Student: The starting design is a 63-residue minibinder against a bacterial NUDIX hydrolase.

Target: MKPIRNSAKAVIVQNGRLLVIRLEDQYGTAYVFPGGGQEKGEELKDAVARECLEEIGQAVTVGDLLHIREYIGKNHEFAEWDADIHQVEFYFECSLKDVNATVFEGTNPDDNQVAVEWIALEELASVRLYPQTIGELLMKREPKRIYLGDMN

Starting binder: GKLTAAEYLAKFKAIHEDPGPDAEAELRRIVREADGDRALSNVYYVARYQLIKLYPEAKELFR

Computed backbone of the complex, before any changes:
């Protein structure tokens, strides 16, 4: 039985665009937020900053907590592979310390990561973004709920 | 009727590899079947994505 894992994610919006990691899978292109697992002894804000250096190659200023979502794998469409996964994900508002950055080369991309890209907020309805609900909240510019529950 | 999530995902894999002549009609049907069903929310979003990617004019359906 796998333990519940904490993950810290960055919501970086600049000039009406969201910074996301592009993945390719067997269904086509998908996007996820930069971020990853909290390490023992590490605060969540430090985890998101560390993950941004690792994944997008950029330092960030970490702001307020925007949302918490859970991913309980047995409840969702990928349960065949994810049945024993339970993540609690913490989404922080973040800003690039270098607002003029144009190079996003992470130090440790995994096999599915193809690029780091800006996507206009109004185009989020045309893409797969995990989790989709956070994309919808960003499009509506009404991010009032902190705890969102289990979702994919 | 509605399929299982695994059955829908298999269709998406096939369309991604080779969409075929019936892909638009199939994706439109899946969008309608999955719309508003919480158990099929990811199915809805994959169908929407593939439909818009292959048939960009379909974007008007999702405003």
């Amino acid at each position: 039985m796998k333990p519940i894992r904490n993950s810290a994610k960055a919501v970086i919006v600049q000039n009406g665009r969201l910074l996301v990691i592009r993945l390719e899978d067997q269904y086509g292109t998908a996007y996820v937020f930069p971020g990853g697992g909290q390490e023992k002894g590490e605060e969540l804000k430090d985890a998101v900053a560390r993950e941004c250096l690792e994944e997008i190659g950029q330092a960030v200023t970490v702001g307020d907590l925007l949302h918490i979502r859970e991913y309980i794998g047995k409840n969702h469409e990928f349960a065949e592979w994810d049945a024993d996964i339970h993540q609690v994900e913490f989404y922080f508002e973040c800003s690039l310390k270098d607002v003029n950055a144009t190079v996003f080369e992470g130090t440790n991309p995994d096999d599915n990561q193809v690029a780091v890209e800006w996507i206009a907020l109004e185009e989020l309805a045309s893409v797969r973004l995990y989790p989709q609900t956070i994309g919808e909240l960003l499009m509506k510019r009404e991010p009032k709920r902190i705890y969102l529950g289990d979702m994919n | 009727g509605k399929l299982t999530a695994a059955e829908y995902l298999a269709k998406f894999k096939a369309i991604h590899e080779d969409p075929g002549p019936d892909a638009e009609a199939e994706l439109r049907r899946i969008v309608r079947e999955a719309d508003g069903d919480r158990a099929l929310s990811n199915v809805y979003y994959v169908a929407r994505y593939q439909l818009i990617k292959l048939y960009p004019e379909a974007k008007e359906l999702f405003r």

How does it sit?

Tutor: Every structure and binding effect here comes from computation, not measurement. The binder's first helix lies against target loops around Tyr27 and Glu77. Its third helix meets those loops and the target stretch from Ala125 to Glu136, while its fourth reaches target Glu123. Each candidate is compared with the baseline, the best design so far.

Student: What about valine in place of binder Phe12, which rests against target Tyr27?

Tutor: It scores below the baseline. No reliable binding arrangement emerges, but valine is probably too short to replace a contact between aromatic rings.

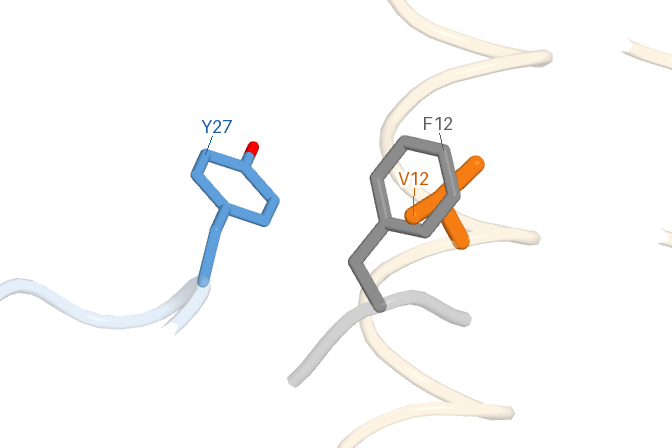
Valine in place of Phe12 beside target Tyr27, with the old side chain gray, the new one orange and target residues blue. In every panel, a dashed line is a polar contact in that particular model; the description keeps to bonds found in a majority of the models.

Student: Binder Lys59 forms a salt bridge with target Glu123. What does histidine in its place do?

Tutor: The mutation is predicted to be harmful. Its contacts are uncertain, but histidine, shorter and mostly uncharged, would likely give up the bridge.

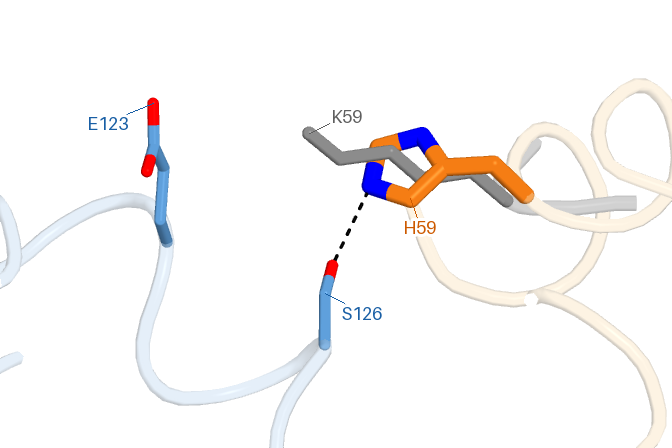
Histidine in place of Lys59, with target Glu123 and Ser126.

Student: And tryptophan in place of binder Phe12, against target Tyr27?

Tutor: That is expected to be a weaker binder, with no dependable placement. Since smaller and larger replacements both lose, phenylalanine's size and shape may matter.

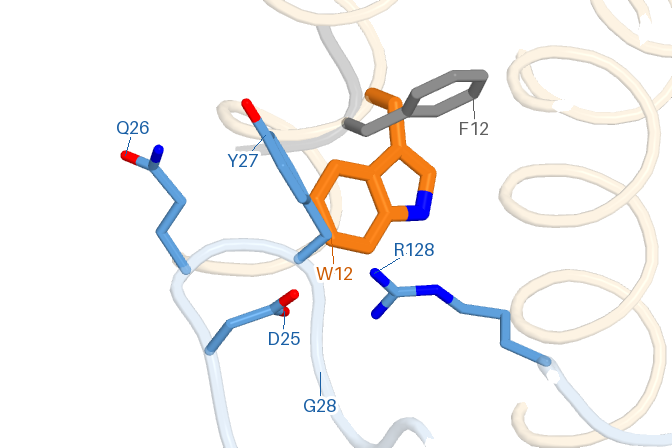
Tryptophan in place of Phe12, overlaid on the baseline pose, with target Asp25, Gln26, Tyr27, Gly28 and Arg128.

Student: Binder Asn42 touches target Glu77, Phe78 and Tyr130, with a backbone hydrogen bond to Glu77 and another hydrogen bond to Tyr130. What about serine in its place?

Tutor: It scores below the baseline, and the complex is poorly defined. Serine can hydrogen-bond too, but may not reach target Tyr130 or fill the space.

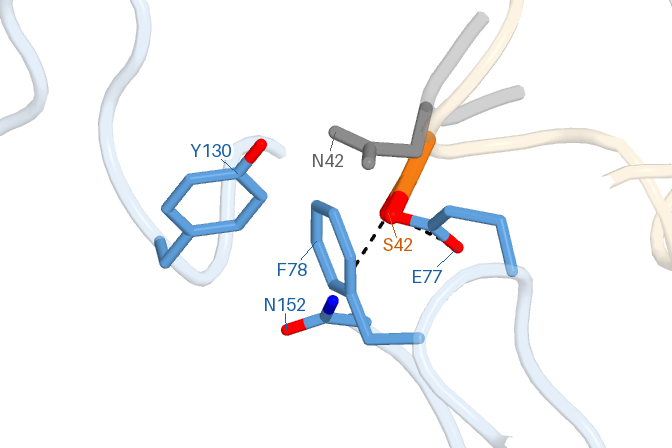
Serine in place of Asn42, with target Glu77, Phe78, Tyr130 and Asn152.

Student: Suppose the binder has lysine in place of Ala39, a loop residue grazing target Glu77, and tyrosine in place of Ile52, which lies against target Ser126.

Tutor: Together they are predicted to be very harmful, and the binder cannot be placed with confidence. Tyrosine might crowd the target helix, though either mutation could be responsible.

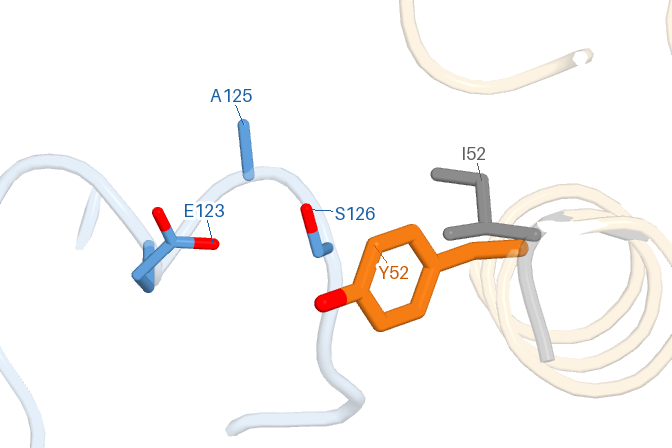
Tyrosine in place of Ile52, overlaid on the baseline pose, with target Glu123, Ala125 and Ser126.

Student: Binder Tyr45 touches target Gln132 and hydrogen-bonds to Glu136, while binder Gln50 hydrogen-bonds to target Tyr27's backbone. What about asparagine in place of Tyr45 with arginine in place of Gln50?

Tutor: This candidate scores below the baseline. Its contacts are unclear, and with both hydrogen-bonding side chains replaced, this comparison alone cannot separate their effects.

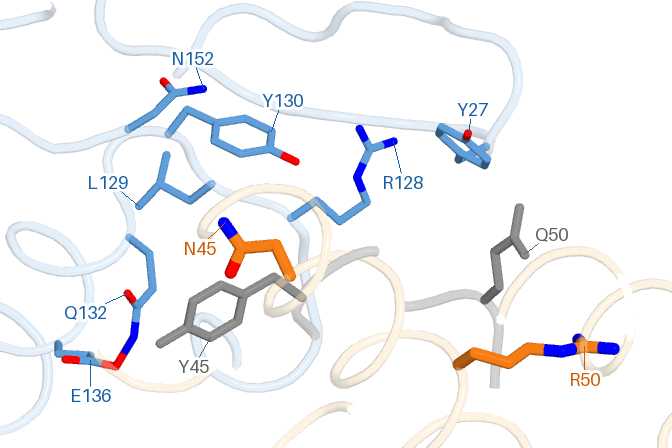
Asparagine in place of Tyr45 and arginine in place of Gln50, with target residues including Tyr27, Arg128, Gln132 and Glu136.

Student: Binder Val43 only brushes target Glu77. How does arginine in its place fare?

Tutor: It is expected to give a weaker binder, with no trustworthy geometry. Opposite charges could attract, but arginine may be too bulky so near the target loop.

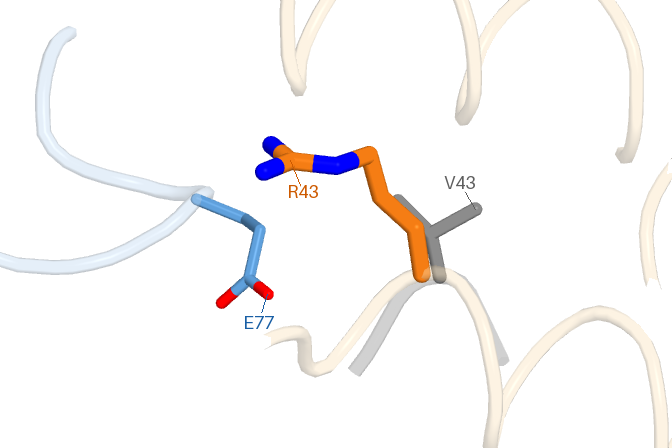
Arginine in place of Val43, overlaid on the baseline pose, with target Glu77.

Student: Binder Tyr49 lies against target Gly28, Thr29 and Arg128, and hydrogen-bonds to Thr29's backbone. What about asparagine in its place?

Tutor: That scores far below the baseline. No clear arrangement results, but asparagine probably cannot span the two target segments that tyrosine's ring and hydroxyl connect.

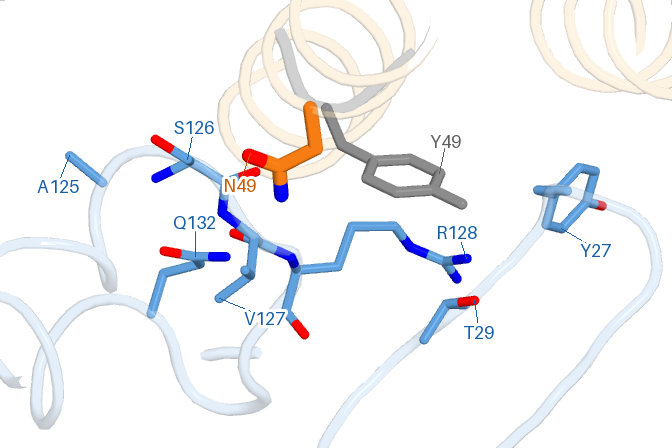
Asparagine in place of Tyr49, overlaid on the baseline pose, with target residues including Tyr27, Thr29 and Arg128.

Student: And aspartate in place of binder Val46, which leans on target Arg128?

Tutor: It is predicted to be harmful, leaving the binder's position uncertain. Stripping water from a carboxylate may cost more than pairing with arginine returns.

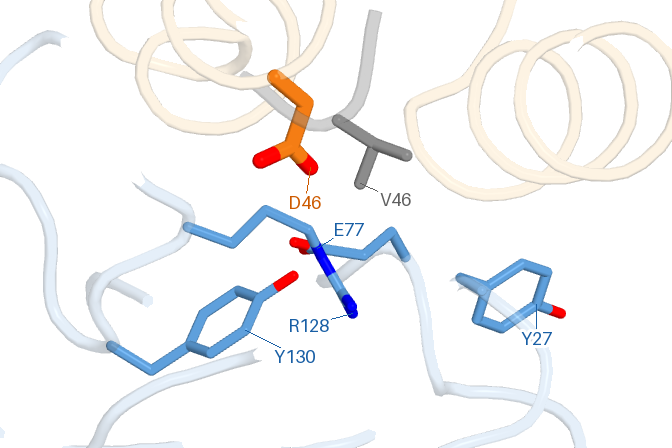
Aspartate in place of Val46, with target Tyr27, Glu77, Arg128 and Tyr130.

Student: What if the binder combines arginine in place of Gln50, which bonds to target Tyr27's backbone, with alanine in place of Ile52, which touches target Ser126?

Tutor: A much weaker binder is expected, without a reliable fit. It may lose both a hydrogen bond and some packing, in unknown shares. The starting design remains the baseline.

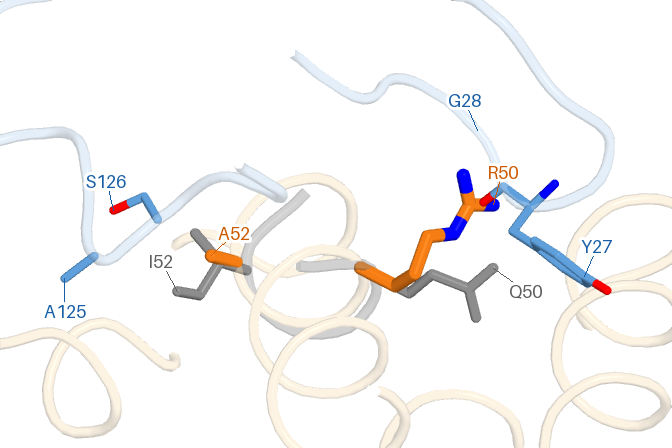
Arginine in place of Gln50 and alanine in place of Ile52, overlaid on the baseline pose, with target Tyr27, Gly28, Ala125 and Ser126.

Student: What about just asparagine in place of binder Tyr45, the residue meeting target Gln132 and Glu136?

Tutor: It scores far above the baseline and is carried forward. Asn45 still touches target Gln132 but lacks the Glu136 hydrogen bond, so the contacts don't explain the gain. Perhaps a smaller residue lets the helix settle better. The earlier pairing differs from this candidate only by arginine in place of Gln50, which implicates that mutation in its loss.

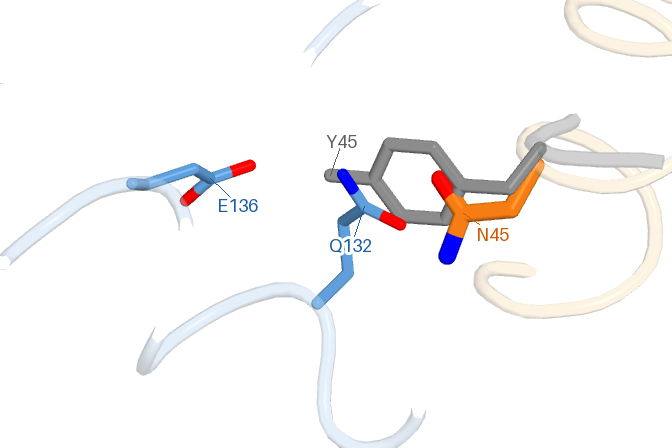
Asparagine in place of Tyr45, with target Gln132 and Glu136.

Student: Binder Lys13 lies along target Gln26 and Tyr27, and binder Arg48 touches target Ala125 and hydrogen-bonds to its backbone. What about leucine in place of Lys13 and valine in place of Arg48?

Tutor: The pair is predicted to be very harmful, and its interface is unresolved. Valine's side chain cannot donate that hydrogen bond, which may contribute, but neither mutation is tested alone.

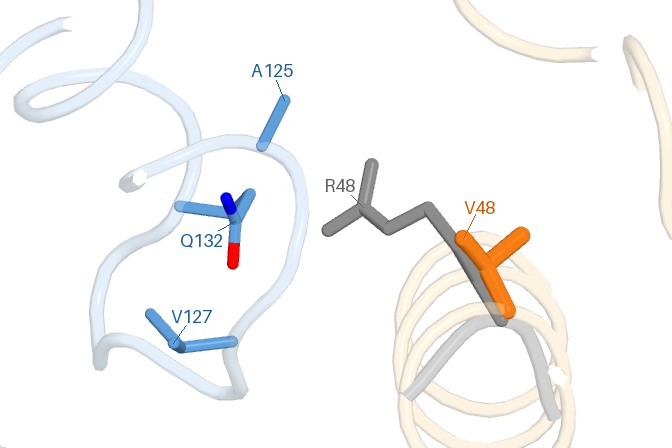
Valine in place of Arg48, overlaid on the baseline pose, with target Ala125, Val127 and Gln132.

Student: Binder Ala6 has no consistent target contact, and binder Ala39 skims target Glu77. How about histidine in place of Ala6 and glycine in place of Ala39?

Tutor: This is expected to be a stronger binder, so both join the baseline. His6 lightly touches target Glu80, Gly39 still skims target Glu77, and binder Asn42 gains contact with target Asn152. Histidine's reach or glycine's flexibility in the loop could be responsible.

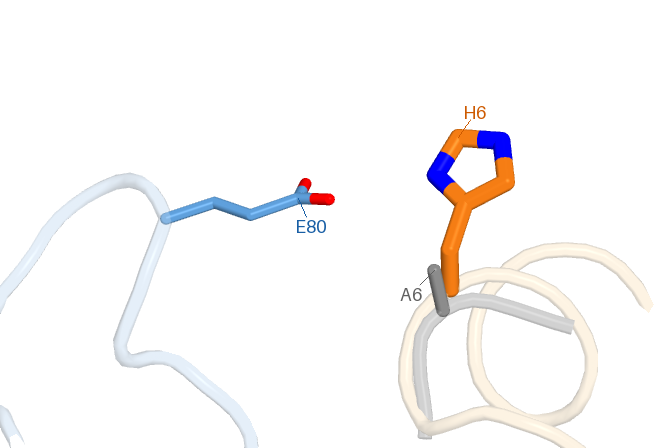
Histidine in place of Ala6, with target Glu80.

Student: Next comes tryptophan in place of binder Phe12, against target Tyr27, with threonine in place of binder Asn45, against target Gln132. What happens?

Tutor: It scores far below the baseline, with no convincing placement. Tryptophan also loses on its own, and threonine's branching may suit the helix poorly, but its share is unknown.

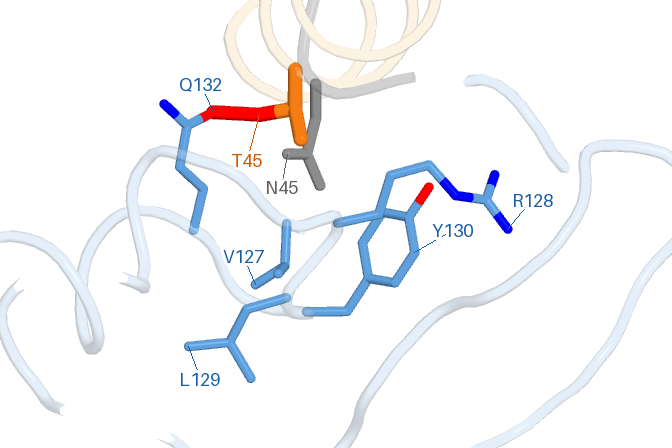
Threonine in place of Asn45, with target Val127, Arg128, Leu129, Tyr130 and Gln132.

Student: And isoleucine in place of binder Val46, beside target Arg128?

Tutor: The mutation is predicted to be helpful and is kept. Ile46 retains target Arg128 and also reaches target Tyr27. Given aspartate's result, this position seems to favor nonpolar packing, which an extra carbon extends.

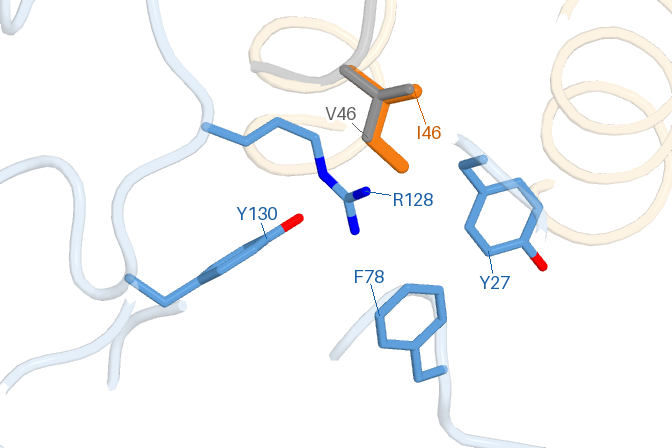
Isoleucine in place of Val46, with target Tyr27, Phe78, Arg128 and Tyr130.

Student: What about phenylalanine in place of binder Ile52, against target Ser126, with lysine in place of binder Arg63, which makes no lasting target contact?

Tutor: That is expected to be a much weaker binder. Phe52 still touches target Ser126, and Lys63 has no regular partner. However, binder Asn45 loses its baseline contact with target Arg128, and binder Arg48 loses its packing against target Ala125 and its hydrogen bond to Val127's backbone. The ring may shift the helix, although the pairing leaves that unproven.

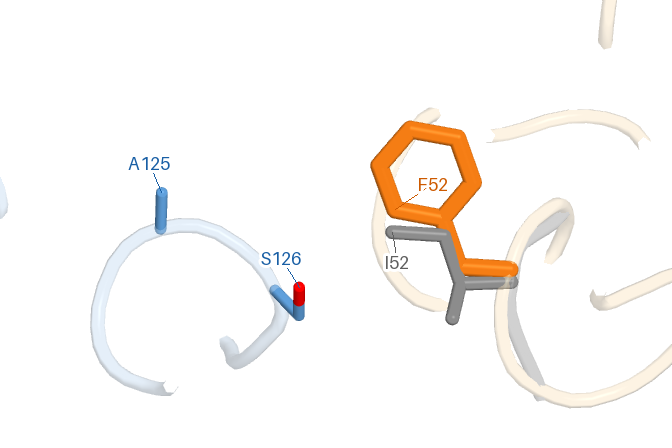
Phenylalanine in place of Ile52, with target Ala125 and Ser126.

Student: Which design comes out best overall?

Tutor: The one with histidine in place of Ala6, glycine in place of Ala39, asparagine in place of Tyr45 and isoleucine in place of Val46. It scores far above the start. In its confidently modelled interface, His6 hydrogen-bonds to target Glu80 and Asn45 rests against target Arg128.

Final binder: GKLTAHEYLAKFKAIHEDPGPDAEAELRRIVREADGDRGLSNVYNIARYQLIKLYPEAKELFR

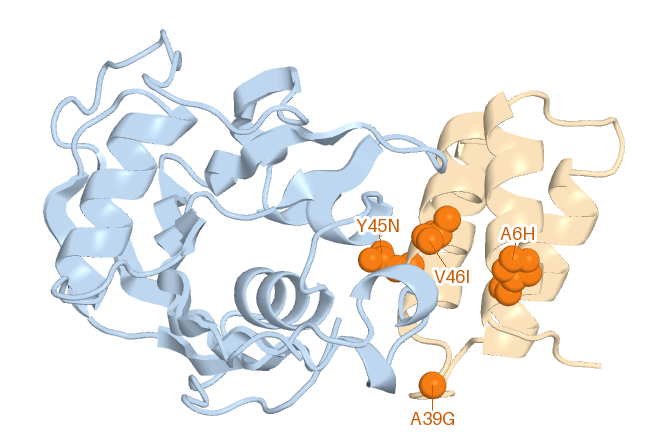
The final complex, with the target pale blue, the binder pale orange and side chains that differ from the start as orange spheres.

Student: So what does this target want from a binder?

Tutor: The predictions favor close packing around target Tyr27 and Arg128, supported by hydrogen bonds to the target's backbone. On the binder, that means phenylalanine at 12, nonpolar isoleucine at 46 and a bridging tyrosine at 49. They also favor compact, polar asparagines at 42 and 45, and a positive lysine at 59 facing target Glu123.

Binder Gln50 and Arg48 bond to the target's backbone and look worth keeping. The evidence for Arg48 comes only from paired mutations, as it does for His6, Gly39 and the medium-sized, aliphatic Ile52.

The predictions argue against shortening binder residues 42 or 49, resizing 12 or probably 52, and putting a charge at 43 or 46 merely because the target has an opposite charge nearby.